Designing a minibinder for small ribosomal subunit protein eS24

The target is small ribosomal subunit protein eS24 from the TACK group, possibly a single domain of it.

Target sequence: MKVNIISKEQNPLLKRREVKFCVDHSDMGGTPSRVQVSKQLASMLSAKSELVFVKNMTTKTGSMSANGEATVYDTMEQAKLMEPQHVLDRNKAPEKPEESKAPEEQPKEETSEEA

Starting binder: SNYRARKMMYYYYREMRRRGVSEKLVEQFLRNVEKEMEEMKDEEYLMKFIRRTYLIVLKENAKQQ

The predicted pose of the binder on its target:
């Protein structure tokens, strides 16, 4: 798979970079996963992979390419502010495979926050 | 459909106008929300995004005073 960055824009309000990209997957049996693409984008942008989030990918009919958008946050604090926890967990490297929301003491005790 | 998300966007737009939030920040809010609604179709995600963006706008507006 080959990832091409089409554009990069800084979003100063949300403190993140907004990236448009294209993936050529002609050498693959299908569209790459979001995690595969986010890791490649992180490498290309010299960013931590845990701060890179693929928002969407759309395969063009009859082509072996996909277009998409991703975000790269400046800090994990900003990412936690903007991204839902399940997206943060899905995007992380699989270093916590044993459980998902083990009862932590504090704000996670009832991750069911109102709002 | 993003019906609920649009209602929330308009609600916060009116709130920002009532609070006297700078026109630049209001415009940035609208642009960010509209773009996100084009890129994402999960309405629960959009509702949270709109609320969080609104809070960021309020924080930024306070810094400019």
């Amino acid at each position: 798979m080959k990832v091409n960055i089409i554009s990069k824009e800084q979003n100063p309000l949300l403190k993140r970079r907004e990236v448009k990209f294209c993936v050529d997957h002609s050498d693959m049996g299908g569209t790459p996963s979001r995690v595969q693409v986010s890791k490649q984008l992180a490498s290309m942008l010299s960013a931590k992979s845990e701060l890179v989030f693929v928002k969407n990918m759309t395969t063009k009919t009859g082509s072996m390419s996909a277009n998409g958008e991703a975000t790269v946050y400046d800090t994990m604090e900003q990412a936690k502010l903007m991204e839902p926890q399940h997206v943060l967990d899905r995007n992380k490297a699989p270093e916590k495979p044993e459980e998902s929301k083990a009862p932590e003491e504090q704000p996670k005790e009832e991750t069911s926050e109102e709002a | 459909s993003n019906y609920r998300a649009r209602k929330m966007m308009y609600y916060y737009y009116r709130e920002m106008r009532r609070r006297g939030v700078s026109e630049k920040l209001v415009e940035q809010f609208l642009r960010n929300v509209e773009k996100e609604m084009e890129e994402m179709k999960d309405e629960e995600y959009l509702m949270k995004f709109i609320r969080r963006t609104y809070l960021i706008v309020l924080k930024e507006n306070a810094k400019q005073q």

All structures and binding effects described here are computed predictions, not experimental measurements.

Q: Each variant is built on the template, meaning the best design so far, and compared with it. What does K35R, in the binder's second helix, do to the starting design?

A: The variant is expected to be a weaker binder. Lys35 forms a salt bridge with Glu18 on a target strand, and arginine keeps it, so the local contact does not explain the result. Elsewhere, binder Glu39 loses its backbone hydrogen bond with target Asn56. The template stays as it is.

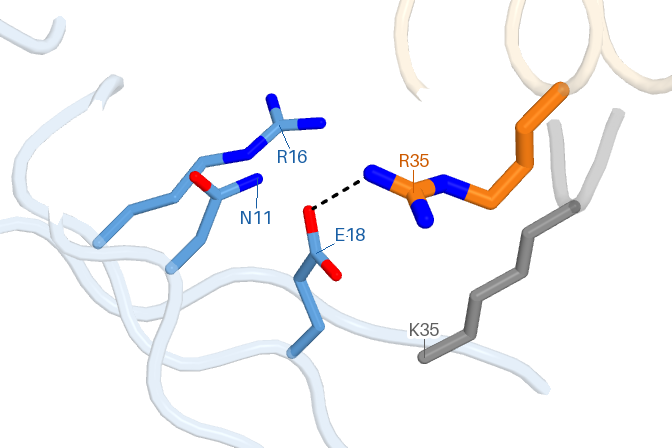
K35R near target Asn11, Arg16 and Glu18, with the old side chain gray, the new one orange and target residues blue. Only one of the repeated predictions is pictured each time, with dashes for its possible hydrogen bonds; the discussion ignores those that don't recur across predictions.

Q: How does an aromatic ring fare at the same position, in K35W?

A: It is predicted to impair binding. Tryptophan gives up the salt bridge to Glu18 and lies against target Lys55, Glu69 and Thr71, while binder Glu39 loses its salt bridge with Lys55. The new packing apparently cannot make up for the lost charge pairs.

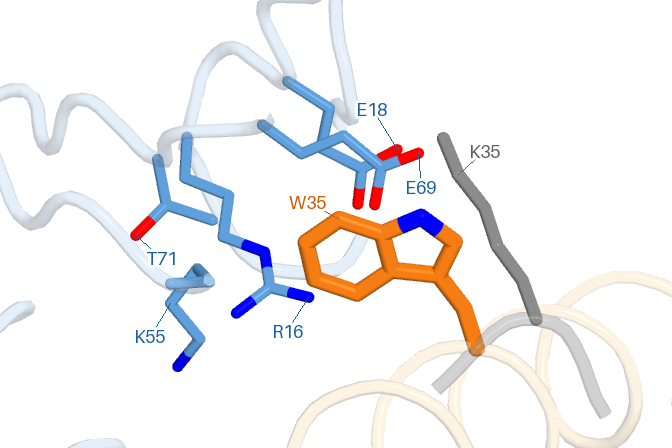
K35W with target Arg16, Glu18, Lys55, Glu69 and Thr71.

Q: What follows from M40Q, in the loop after the binder's second helix?

A: A much weaker binder is expected. Met40 rests against target Lys55, whereas glutamine only grazes target His86, and neighbouring Glu39 loses its contacts with target Asn56 and Glu69. The nonpolar methionine probably helps seat this stretch against the target's strands.

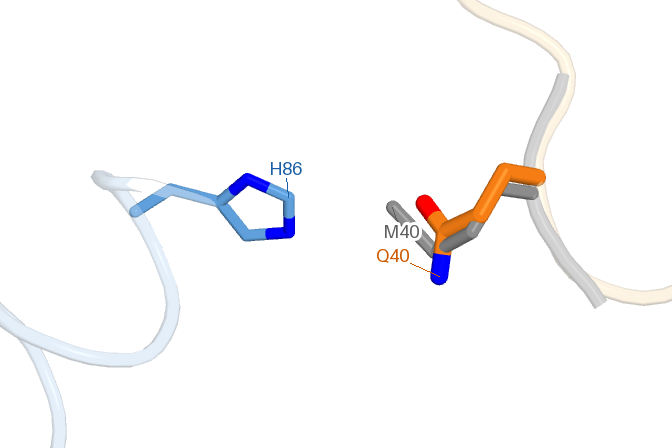
M40Q near target His86, with the old binder superimposed on the new pose.

Q: E39D shortens an acidic side chain in the second helix. What is the effect?

A: The replacement is predicted to impair binding. Glu39 packs against target Lys55 and Glu69, forms a salt bridge with Lys55 and makes a backbone hydrogen bond with Asn56. Aspartate retains just the salt bridge and the unfavorable closeness to negatively charged Glu69. This suggests that reach matters here.

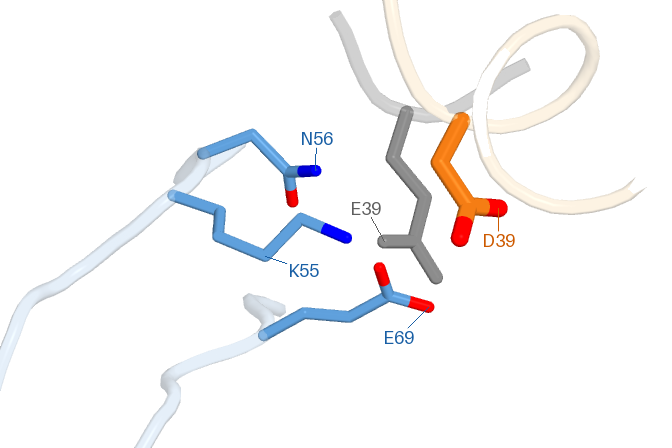
E39D with target Lys55, Asn56 and Glu69.

Q: Moving to the binder's third helix, what does R52Y do?

A: This variant is expected to be a weaker binder. Arg52 leans on Met82 in a target helix and hydrogen-bonds to the backbone of Leu81 and Met82. Tyrosine packs against both but makes neither bond. Arginine's flexible chain, tipped with hydrogen-bond donors, seems better suited to those backbone oxygens.

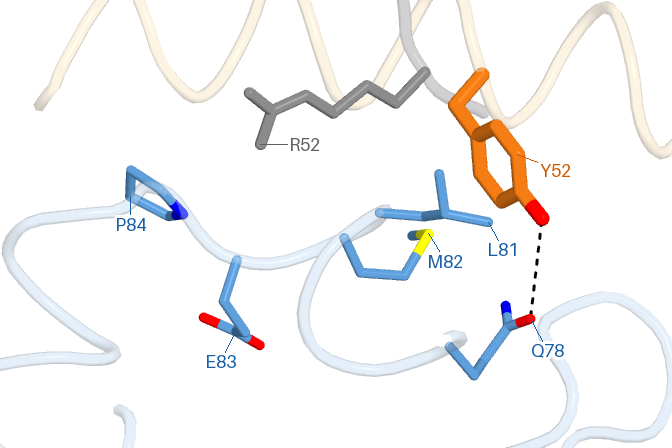
R52Y with target Gln78, Leu81, Met82, Glu83 and Pro84.

Q: What happens when F49D puts an acid in the third helix?

A: Binding is predicted to suffer. Phe49 sits against target Leu14 and Met82, while aspartate scarcely reaches Met82. Binder Glu36 and Glu39 also lose their salt bridges to target Lys55. A charge is probably unwelcome beside these two hydrophobic side chains.

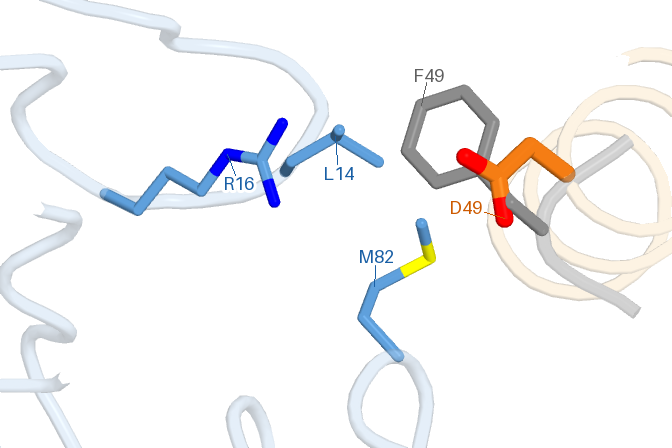
F49D with target Leu14, Arg16 and Met82.

Q: And Y45V, one turn earlier in that helix?

A: The prediction is for a weaker binder. Tyr45 only brushes target Glu83, and valine makes no lasting contact, so little changes locally. The cost may be indirect: binder Glu36 loses its salt bridge with target Arg16, and Glu39 loses its contacts with target Asn56 and Glu69.

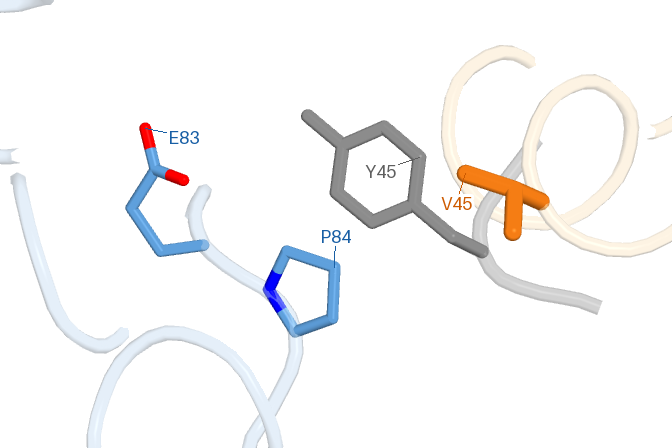
Y45V with target Glu83 and Pro84.

Q: How does R52H compare with the template?

A: It is predicted to impair binding. Histidine hydrogen-bonds to the backbone of target Leu81 and packs against that residue, but loses both of arginine's contacts with Met82. Neither ring tried here combines backbone hydrogen bonding with packing on Met82, which may be arginine's advantage.

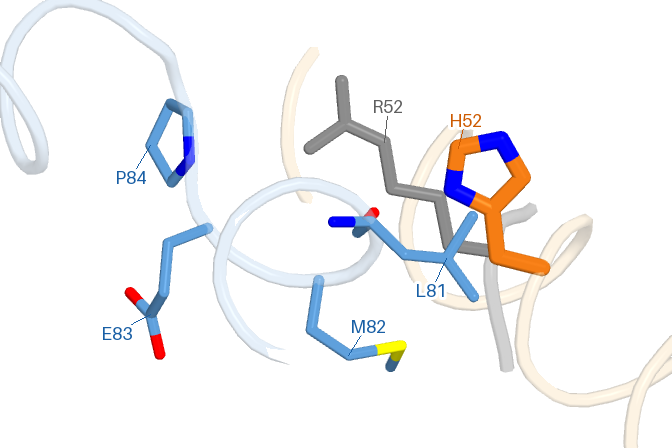
R52H with target Leu81, Met82, Glu83 and Pro84.

Q: What does histidine do at position 35, in K35H?

A: The variant is expected to be a weaker binder. A hydrogen bond to target Glu69 takes the place of the salt bridge to Glu18, and binder Glu39 loses its salt bridge with target Lys55. Since arginine also falls short, the preference seems to be for lysine itself, beyond its charge.

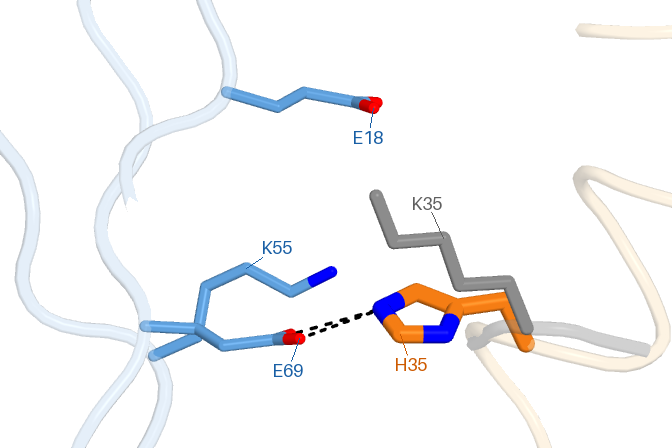
K35H with target Glu18, Lys55 and Glu69.

Q: V57A trims a side chain late in the third helix. With what result?

A: Weaker binding is predicted. Val57 packs against Leu13 in a target loop, and alanine hardly reaches it. Binder Glu39 and Met40 also lose packing against the target's strands. Covering Leu13 from here likely takes more than a methyl group.

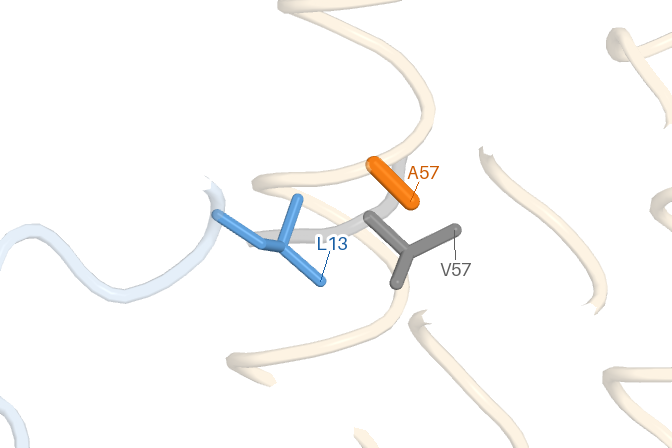
V57A with target Leu13.

Q: What comes of K48Y, also in the third helix?

A: It is predicted to improve binding. Lys48 has no persistent contact with the target, whereas tyrosine lies against target Glu83 and Pro84. Aromatic rings pack well on proline, which plausibly explains the gain. Binder Ile56 also picks up target Met82 and binder Glu60 forms a salt bridge with target Lys15, though Arg52 loses its hydrogen bond to Met82. This variant becomes the template.

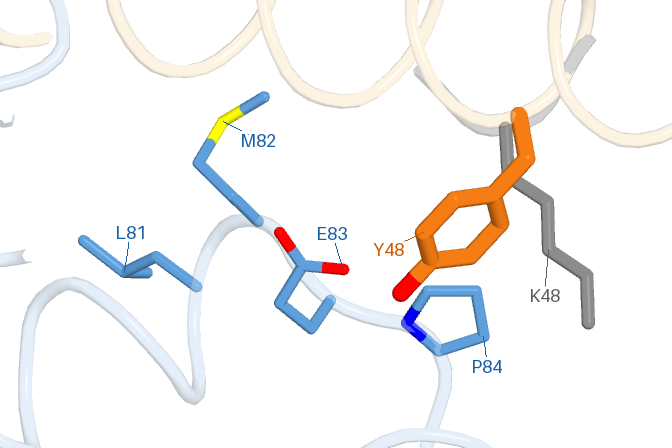
K48Y with target Leu81, Met82, Glu83 and Pro84.

Q: With Tyr48 in place, what does F49A do?

A: Predicted binding is essentially unchanged. Alanine loses the packing against target Leu14 and keeps only a faint touch on Met82. Meanwhile, binder Ile56 reaches Leu14 and binder Tyr45 hydrogen-bonds to target Glu83, perhaps compensating. The ring appears dispensable in this template, but removing it brings no gain, so Phe49 stays.

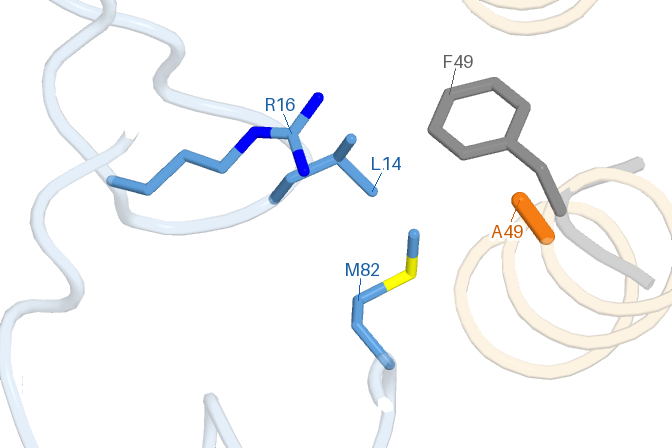
F49A with target Leu14, Arg16 and Met82.

Q: I56M exchanges one hydrophobic residue for another in the third helix. How does it fare?

A: This variant is expected to be a stronger binder. Ile56 contacts target Leu13 and Met82, while methionine reaches Leu13, Leu14, Lys15 and Gln78. Binder Thr53 also settles against Leu14. The longer, unbranched chain seems to follow the target's loop better, outweighing the lost salt bridge between binder Glu60 and Lys15. The template now carries K48Y and I56M.

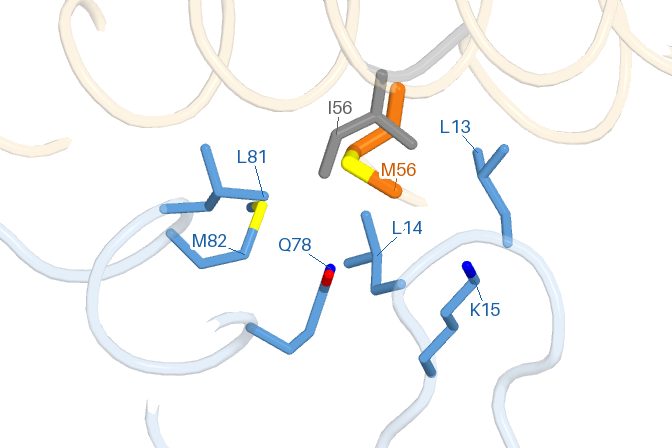
I56M with target Leu13, Leu14, Lys15, Gln78, Leu81 and Met82.

Q: What if E36K reverses a charge in the second helix?

A: The replacement is predicted to impair binding. Glu36 forms salt bridges with target Arg16 and Lys55, and lysine puts a positive charge beside both. Binder Asn32, Glu39 and Met40 each lose packing too. Attraction turning into repulsion is the likely cause, and Glu36 is retained.

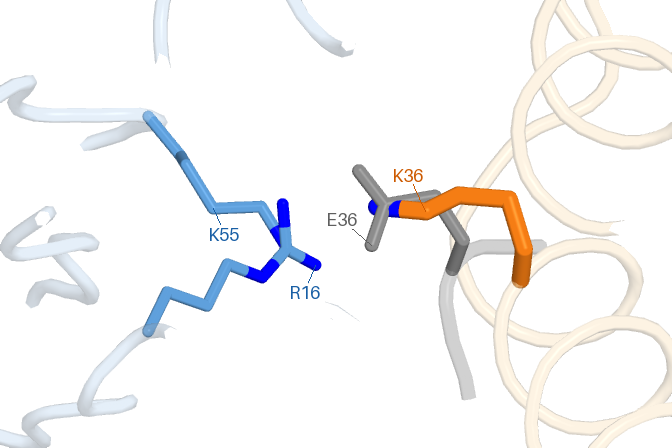
E36K with target Arg16 and Lys55.

Q: What is the effect of E39M, one turn further along?

A: A stronger binder is expected. Methionine gives up the salt bridge to target Lys55 but packs against Lys55 and Glu69, keeps the backbone hydrogen bond with Asn56 and removes the negative charge beside Glu69. Elsewhere, binder Lys35 gains a salt bridge to target Glu9, and binder Tyr45 hydrogen-bonds to Lys55 and Glu83. Taken with E39D, this suggests that length serves the position better than charge. E39M joins the template.

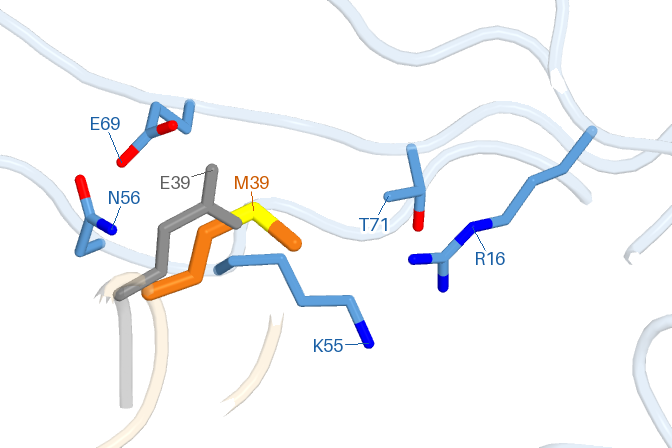
E39M with target Arg16, Lys55, Asn56, Glu69 and Thr71.

Q: How does N32L, earlier in the second helix, turn out?

A: It is predicted to impair binding severely. Asn32 hydrogen-bonds to target Asn11 and touches Leu14. Leucine is similar in size and packs against both, but its side chain cannot form hydrogen bonds. Leaving Asn11 without its polar partner probably accounts for the drop, so Asn32 remains.

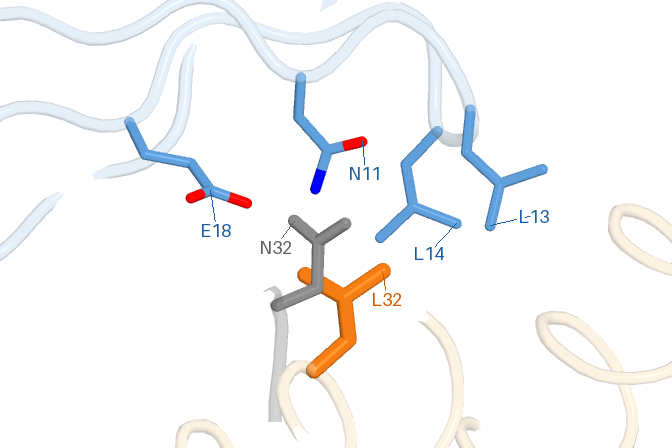
N32L with target Asn11, Leu13, Leu14 and Glu18.

Q: What does F49W do in the third helix?

A: The variant is expected to be a far weaker binder. Tryptophan contacts target Leu14 and Met82 as phenylalanine does, but binder Asn32 loses its packing on Leu14 and binder Met56 its packing on Leu13. The larger ring may push the binder away from that loop, which would fit the tolerance for alanine. The template keeps Phe49.

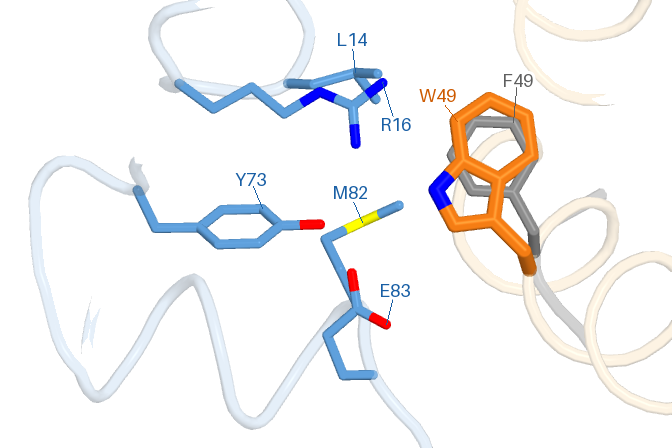
F49W with target Leu14, Arg16, Tyr73, Met82 and Glu83.

The best design overall carries K48Y, I56M and E39M. It is expected to be a much stronger binder than the starting design, and its interface is modelled with confidence.

Final binder: SNYRARKMMYYYYREMRRRGVSEKLVEQFLRNVEKEMEMMKDEEYLMYFIRRTYLMVLKENAKQQ

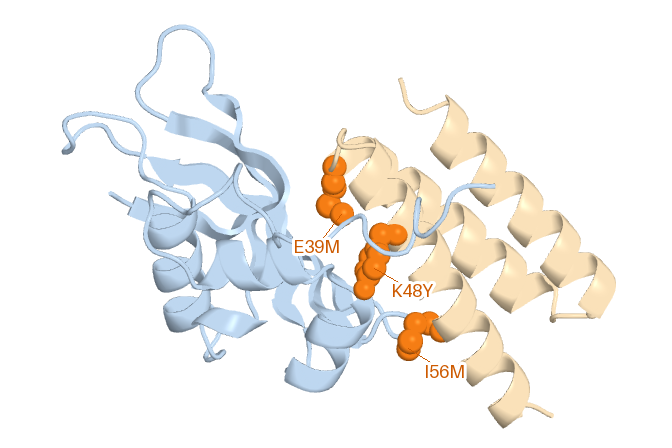
The final complex, with the target pale blue, the binder pale orange and the side chains that differ from the start as orange spheres.

Along the target's strands, the predictions favor matched polar partners on the binder's second helix: asparagine at 32 for Asn11, lysine at 35 for Glu9 and Glu18, and glutamate at 36 for Arg16 and Lys55. Beside these, they favor long, uncharged side chains, with methionine at 39 against target Lys55 and Glu69 and methionine at 40 against Lys55.

On the third helix, the predictions favor methionine at 56 and valine at 57 to cover target Leu13, and tyrosines at 45 and 48 against target Glu83 and Pro84. Arginine at 52 hydrogen-bonds to the backbone of target Leu81 while resting on Met82. Position 49, facing target Leu14 and Met82, accepts phenylalanine or alanine.

The predictions argue against leucine at 32, arginine or the rings tried at 35, a positive charge at 36, glutamine at 40 and the rings tried at 52. They also disfavor shorter side chains at 39, 45 and 57, and either an acid or the bulk of tryptophan at 49.